Editing a nanobody against the flagellar secretion chaperone FliS

The target was the bacterial flagellar secretion chaperone FliS: MDNYKSIQIETATPERLLLMLYDGAIRFLNVAIQAIEDKQIETTHNNLLKAEAIIIELMSVLNFEVGGEISKNLFSLYDFMYRHLVQANIKKDADMVREVVGLLSDLRKTWAEAAIIAGQMRKDGKLGEQPGPTTGAITFAG

Starting nanobody, numbered sequentially along the chain: DVQLQESGGGLVQAGGSLRLSCAASGSILSLGVIGWWRQAPGKEREFVARIYMGIIKSLADSVKGRFTISIDSAENTLALQMNRLKPEDTAVYYCFAIASDEYWGQGTQVTVSS

The predicted pose of the binder on its target:
């Protein structure tokens, strides 16, 4: 288990836990990009695998009953990212990795905004009738 | 396979406007991402704007405030409204989509003359 997940799970809100997963994946991918450019094959491989594992975790926590079509689309997007990183590793292609970083960064920004809204709803007593932030992006757009 | 077809490119004076459209063969709302990239002569392809899951929008800093991205779900088309165009916006503009795979259109030329 990644150390950041162990420490933060004990104290983190669901929305913060999601953001921590995104930050971890982006960090590993940035290391992998540099490693590809430096031709460090083992470092590239190890860091891409770590990011891939986080993406699998993100796929596993989606709530399809609550999220419906948005959860299905998000699952498909995570699946693309995973497979894209597998190919990036085979090809040692930093631009493919950069593409996934861009996608994750955009989503991370959205989830951070949603986390602020969910926190406000929790203070107002409204959150009990709405999904948590781990599936919250499914309900926050618009 | 998702088929993407761009239209609306052309020649425009600096300060002018253009609206690009992208028609998709399948439902746009079923795509994880649909958006626009551009490539100027001699430069790398550059992100312009995209929509996640039909609702979450992201635009490159270089076009924020000037470009607007939207989906017309009734027409099943993606639009890019480009205002206050600059010569630097001259490029081939590509529609792209991500679902289970990545798909690209053939591109439409936008030329902004000074």
């Amino acid at each position: 288990m990644d150390n950041y997940k162990s420490i933060q799970i004990e104290t983190a809100t669901p929305e913060r836990l999601l953001l921590m997963l995104y930050d971890g994946a982006i960090r590993f991918l940035n290391v992998a990009i540099q490693a590809i450019e430096d031709k460090q094959i083992e470092t590239t491989h190890n860091n891409l695998l770590k990011a891939e594992a986080i993406i699998i975790e993100l796929m596993s926590v989606l709530n399809f009953e609550v999220g419906g079509e948005i959860s299905k689309n998000l699952f498909s997007l995570y699946d693309f990212m995973y497979r894209h990183l597998v190919q990036a590793n085979i090809k040692k292609d930093a631009d493919m990795v950069r593409e996934v970083v861009g996608l994750l960064s955009d989503l991370r920004k959205t989830w951070a905004e949603a986390a602020i809204i969910a926190g406000q709803m929790r203070k107002d007593g409204k959150l009990g009738e709405q999904p948590g932030p781990t599936t919250g992006a499914i309900t926050f757009a618009g | 396979d998702v088929q993407l077809q761009e239209s609306g490119g052309g020649l425009v004076q600096a300060g002018g406007s253009l609206r690009l459209s992208c028609a998709a063969s399948g439902s746009i709302l079923s795509l994880g991402v649909i958006g626009w990239w551009r490539q100027a002569p001699g430069k790398e392809r550059e992100f312009v704007a995209r929509i996640y899951m039909g609702i979450i929008k992201s635009l490159a800093d270089s076009v924020k405030g000037r470009f607007t991205i939207s989906i017309d779900s009734a027409e099943n088309t993606l639009a890019l409204q480009m205002n206050r165009l600059k010569p630097e916006d001259t490029a081939v503009y590509y529609c792209f989509a991500i679902a289970s795979d990545e798909y690209w259109g053939q591109g439409t030329q936008v030329t902004v003359s000074s």

Binding was never measured; all structures and outcomes here were computed predictions.

Round 1 changed the nanobody's serine 58 to histidine in CDR2 and isoleucine 98 to valine in CDR3. Ser58 had hydrogen-bonded to FliS Asp106, and Ile98 had rested against the target's Leu77, Phe80 and Leu103. The pair was predicted to be very damaging, and the starting design remained the incumbent. The variant could not be placed reliably on FliS, so a lost hydrogen bond and a less well filled hydrophobic patch were only possible explanations.

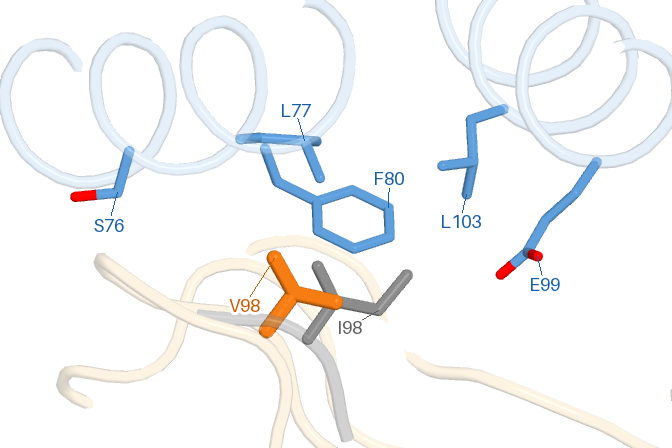
Isoleucine 98 to valine, with the old side chain in gray, the new in orange, and FliS residues including Leu77, Phe80 and Leu103 in blue. Dashes in these pictures mark polar contacts in a single prediction; the description keeps to bonds found in a majority of the models.

Round 2 changed methionine 53 to valine in CDR2 and alanine 99 to asparagine in CDR3. Met53 had lain against FliS Asn73 and Leu74, while Ala99 had grazed the target's Ser76 and Phe80. The edits were predicted to be tolerated, with no clear gain, and were not kept. Val53 retained the methionine's partners and added FliS Ile70, and Asn99 stayed peripheral, which may explain why little changed.

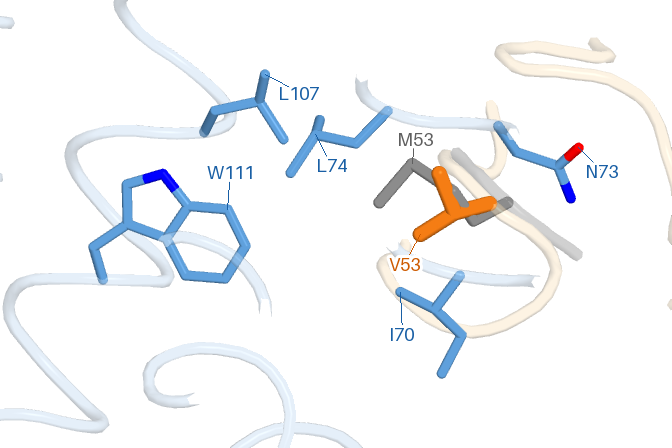
Methionine 53 to valine, near FliS Ile70, Asn73 and Leu74.

Round 3 made two CDR3 edits, isoleucine 98 to threonine and aspartate 101 to glutamate. Ile98 had covered the hydrophobic patch around FliS Leu77, whereas Asp101 had only brushed the target's Phe80 and Arg83. Binding was predicted to be severely impaired. No dependable complex emerged, but a hydroxyl on that nonpolar patch was a plausible cause.

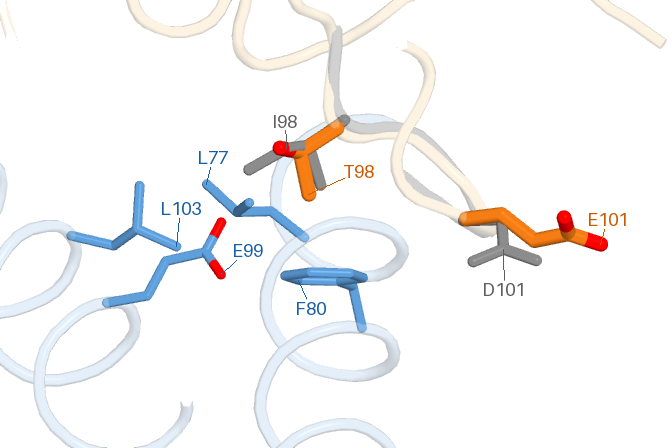
Isoleucine 98 to threonine and aspartate 101 to glutamate, overlaid on the incumbent's pose beside FliS Leu77, Phe80 and Leu103.

Round 4 combined valine 33 to phenylalanine in CDR1 with isoleucine 98 to glycine. Both original residues had touched FliS Leu77. The combination was predicted to be highly damaging and left the binding position uncertain. Glycine offered no side chain to cover the patch, and the phenylalanine ring may have crowded it.

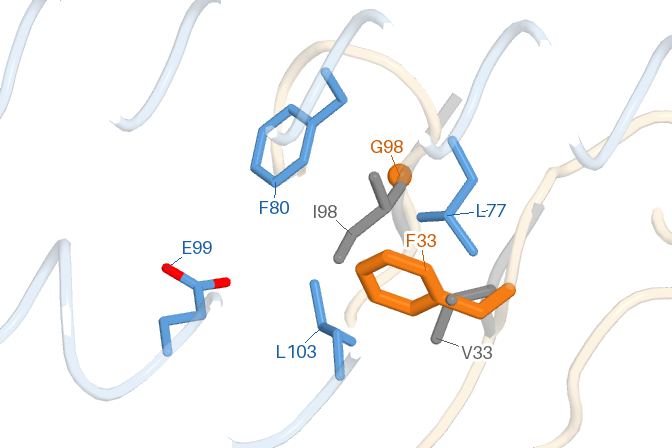
Isoleucine 98 to glycine and valine 33 to phenylalanine, superimposed on the incumbent's pose near FliS Leu77, Phe80 and Leu103.

Round 5 changed tyrosine 52 to leucine and methionine 53 to valine, both in CDR2. Tyr52 had contacted FliS Leu77, Leu103, Asp106 and Leu107, hydrogen-bonding to the aspartate, and Met53 had met the target's Asn73 and Leu74. The pair was predicted to improve binding, and this variant became the incumbent. Val53 kept the same partners, but Leu52 reached only FliS Asp106 and Leu107, without the hydrogen bond, and the nanobody's Ile98 lost the target's Leu77 and Leu103. These sparser contacts did not explain the gain.

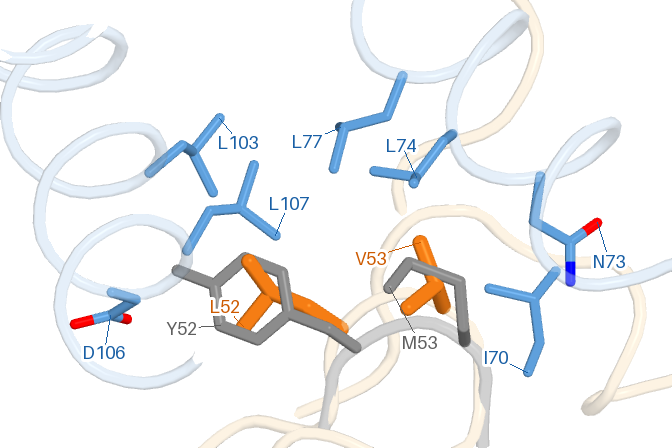
Tyrosine 52 to leucine and methionine 53 to valine, with FliS Asn73, Leu74, Asp106 and Leu107.

Round 6 changed valine 33 to isoleucine, valine 53 to leucine and, in CDR3, phenylalanine 96 to leucine. On FliS, the first valine had touched Leu77, the second Asn73 and Leu74, and the phenylalanine had skimmed Glu99. Together the edits were predicted to impair binding greatly. With no trustworthy complex, the cause was unclear, although all three side chains had stayed hydrophobic and shape may have mattered.

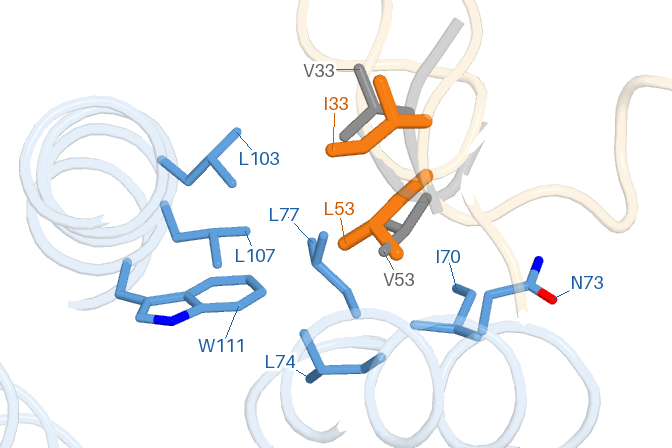
Valine 53 to leucine and valine 33 to isoleucine, near FliS Asn73, Leu74 and Leu77.

Round 7 changed leucine 52 to tyrosine, valine 53 to proline and, in CDR3, glutamate 102 to lysine. Leu52 had touched FliS Asp106 and Leu107, and Val53 the target's Asn73 and Leu74. Glu102 had leaned on FliS Phe80, close to the target's likewise negative Glu99. The set was predicted to be strongly advantageous, and all three edits passed into the incumbent.

Tyr52 regained its earlier contacts, and Lys102 kept FliS Phe80 while forming a salt bridge to the target's Glu99. Pro53 scarcely met FliS, but the nanobody's Leu31 gained a backbone hydrogen bond to FliS Asn73, and its Ile55 reached the target's Leu74 and Leu107. Nanobody Ile56 lost FliS Thr110 and Trp111. Turning repulsion into attraction probably helped, and proline may have settled the loop, though no edit was tested alone.

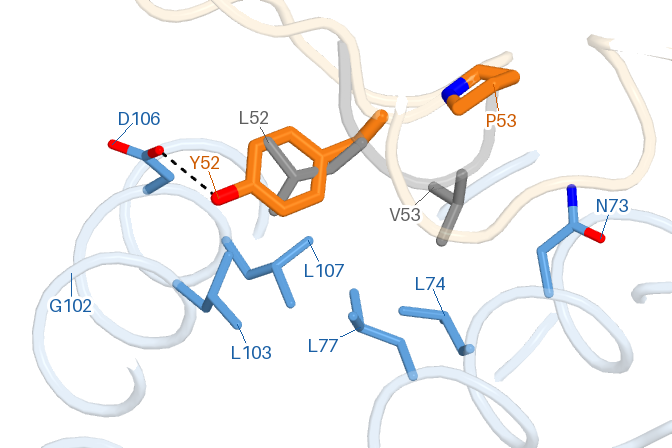
Leucine 52 to tyrosine and valine 53 to proline, with FliS Asn73, Leu77, Leu103, Asp106 and Leu107.

Round 8 changed leucine 29 to phenylalanine and leucine 31 to methionine in CDR1, along with tyrosine 52 to asparagine. Both leucines had made backbone hydrogen bonds to FliS Asn73, and Tyr52 had sat among the target's leucines beside Asp106. The predicted damage was large, and no reliable arrangement was found. A small polar asparagine probably suited those leucines less well than tyrosine or leucine had, although the CDR1 edits could have contributed.

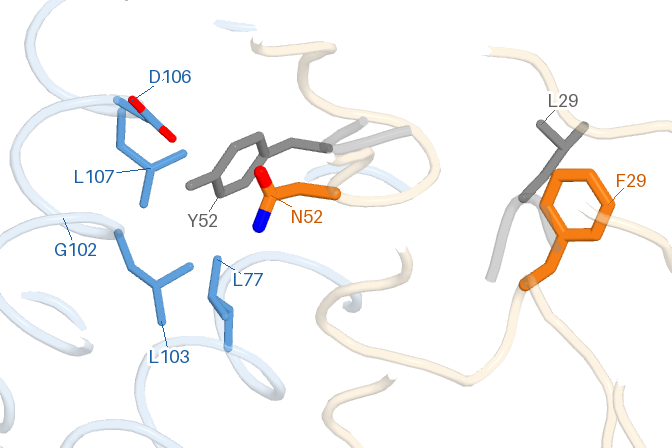
Tyrosine 52 to asparagine and leucine 29 to phenylalanine, shown with FliS Leu77, Leu103, Asp106 and Leu107.

Round 9 paired leucine 31 to histidine with isoleucine 98 to glutamine. Leu31 had bonded through its backbone to FliS Asn73, and Ile98 had covered the target's Leu77, Phe80 and Leu103. The edits were predicted to impair binding severely. The new contacts could not be trusted, but a polar amide seemed a poor match for that greasy patch.

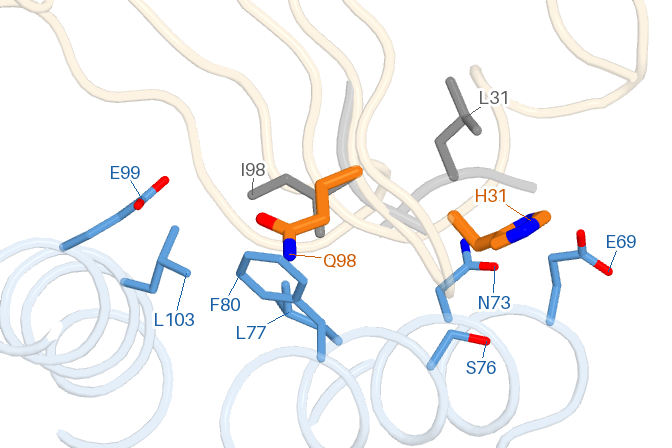
Isoleucine 98 to glutamine and leucine 31 to histidine, overlaid on the incumbent's pose with FliS Asn73, Leu77, Phe80 and Leu103.

Round 10 changed tyrosine 52 to methionine, isoleucine 55 to tyrosine and lysine 102 to histidine. Tyr52 had hydrogen-bonded to FliS Asp106, and Lys102 had paired with FliS Glu99. Ile55, in CDR2, had nestled among the target's Ile70, Leu74, Leu107, Thr110 and Thr134. This set was predicted to be very damaging. Met52 lacked the hydrogen bond and the contact with FliS Leu77, Tyr55 found no lasting partner, and His102 replaced the salt bridge with a hydrogen bond. The nanobody's Leu31 and Ile98 also lost FliS Asn73 and Leu77, respectively. The ring at position 55 may have been too bulky for the isoleucine's niche.

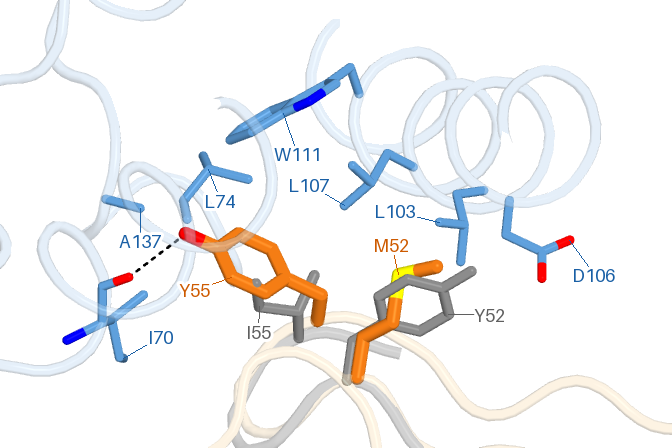
Tyrosine 52 to methionine and isoleucine 55 to tyrosine, with FliS Ile70, Leu74, Asp106 and Leu107.

Round 11 changed tyrosine 52 to alanine, serine 58 to proline and aspartate 101 to phenylalanine. Tyr52 and Ser58 had both hydrogen-bonded to FliS Asp106, while Asp101 had made only glancing contact. Predicted binding was greatly impaired, with no convincing placement on FliS. Removing both hydroxyls and the tyrosine ring was a likely reason, and proline may have distorted the backbone.

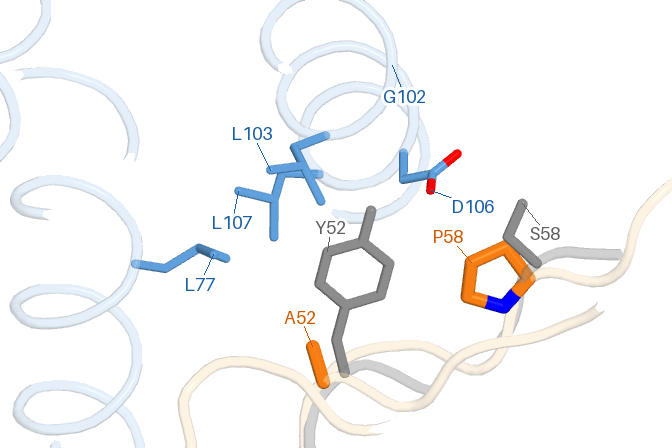
Tyrosine 52 to alanine and serine 58 to proline, near FliS Leu103, Asp106 and Leu107.

Round 12 combined leucine 31 to phenylalanine with arginine 50 to lysine in CDR2. Leu31 had bonded to FliS Asn73. Arg50 had formed a salt bridge with the target's Asp106, touched its Leu103 and hydrogen-bonded to its Gly102 backbone. The pair was predicted to be damaging, though less so than the preceding set. Phe31 preserved the backbone bond, but Lys50 kept only the salt bridge, suggesting that charge could not replace arginine's reach and hydrogen bonding. The nanobody's Ile55, Ile56 and Ser58 also lost FliS Thr134, Lys109 and Asp106, respectively.

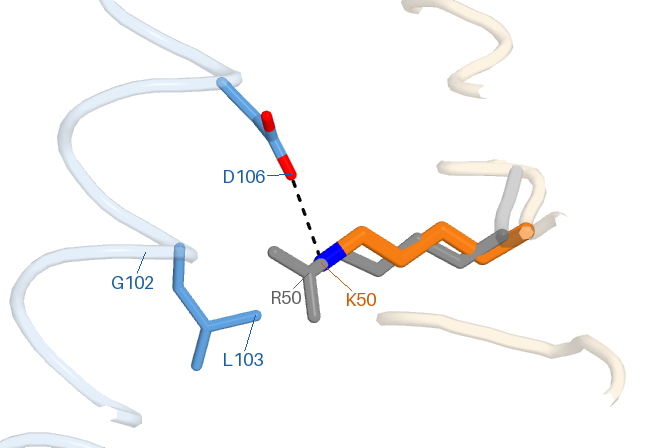
Arginine 50 to lysine, beside FliS Gly102, Leu103 and Asp106.

Round 13 changed valine 33 to methionine, arginine 50 to asparagine and aspartate 101 to tryptophan. Val33 had touched FliS Leu77, Arg50 had spanned the target's Gly102, Leu103 and Asp106, and Asp101 had lain at the rim. The edits were predicted to impair binding sharply. Met33 and Trp101 made only faint contact, and Asn50 kept just a hydrogen bond to FliS Asp106. The nanobody's Ser58 lost its bond to that aspartate, and its Ile55 lost FliS Thr134. The missing salt bridge may partly explain the larger drop than with lysine.

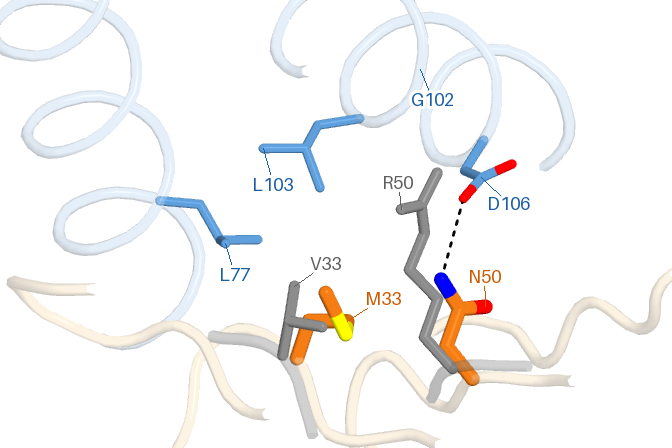
Arginine 50 to asparagine and valine 33 to methionine, with FliS Leu77, Gly102, Leu103 and Asp106.

Round 14 changed isoleucine 55 to glycine and alanine 99 to asparagine. Ile55 had filled the niche around FliS Ile70, Leu74 and Leu107, while Ala99 had hardly met the target. The pair was predicted to be highly damaging and gave no dependable complex. Since Asn99 had been tolerated in round 2, albeit in another background, emptying the niche was the likelier cause.

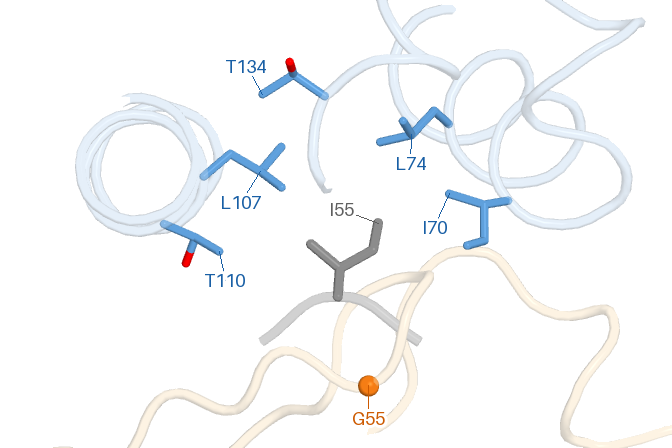
Isoleucine 55 to glycine, among FliS Ile70, Leu74, Leu107, Thr110 and Thr134.

Round 15 changed tyrosine 52 to leucine, proline 53 to glutamate and isoleucine 55 to leucine. Tyr52 had engaged FliS Asp106 and nearby leucines, Pro53 had grazed FliS Asn73, and Ile55 had occupied its niche. A severe impairment of binding was predicted, and the contacts were unresolved. Leu52 had been part of an advantageous pair in round 5, so the new charge, the loss of proline or the altered branching at position 55 may have mattered more.

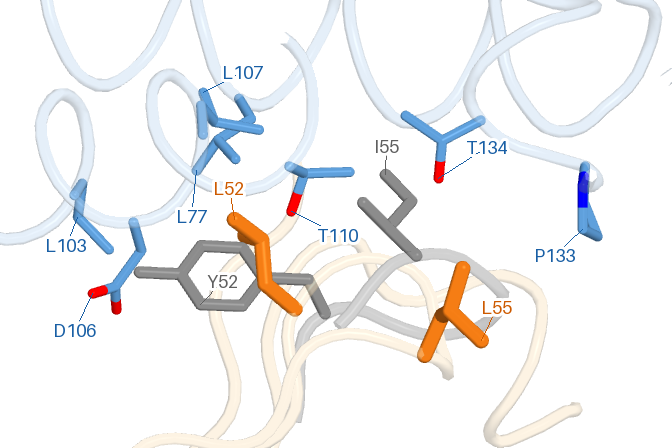
Tyrosine 52 to leucine and isoleucine 55 to leucine, with FliS Leu77, Asp106, Leu107 and Thr110.

The best design was the incumbent from round 7, predicted to bind far better than the start. Its net edits were methionine 53 to proline and glutamate 102 to lysine.

Final sequence: DVQLQESGGGLVQAGGSLRLSCAASGSILSLGVIGWWRQAPGKEREFVARIYPGIIKSLADSVKGRFTISIDSAENTLALQMNRLKPEDTAVYYCFAIASDKYWGQGTQVTVSS

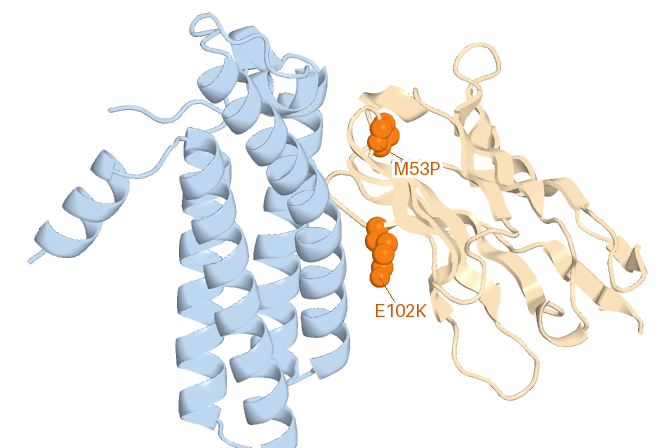
The whole final complex, with FliS in pale blue, the nanobody in pale orange, and its Pro53 and Lys102 side chains as orange spheres.

Overall, the predictions favored hydrophobic cover for the FliS helices, flanked by positive charges facing their acidic residues. The nanobody's Ile98 covered FliS Leu77, Phe80 and Leu103, its Val33 also met that Leu77, and its Ile55 filled the niche by FliS Ile70, Leu74 and Leu107. Nanobody position 52 suited tyrosine, which combined packing with a hydrogen bond, although leucine served alongside Val53. The target's Asp106 was best met by the nanobody's Arg50, Tyr52 and Ser58, and its Glu99 by the nanobody's Lys102, while the CDR1 backbone held FliS Asn73. Compact valine or proline at nanobody position 53 featured in both gains. Because edits always came in groups, these preferences were inferences. The predictions disfavored nanobodies with a smaller or polar residue at 98, replacements for Ile55 or Arg50, larger side chains at 33, or the loss of the hydroxyl at 58.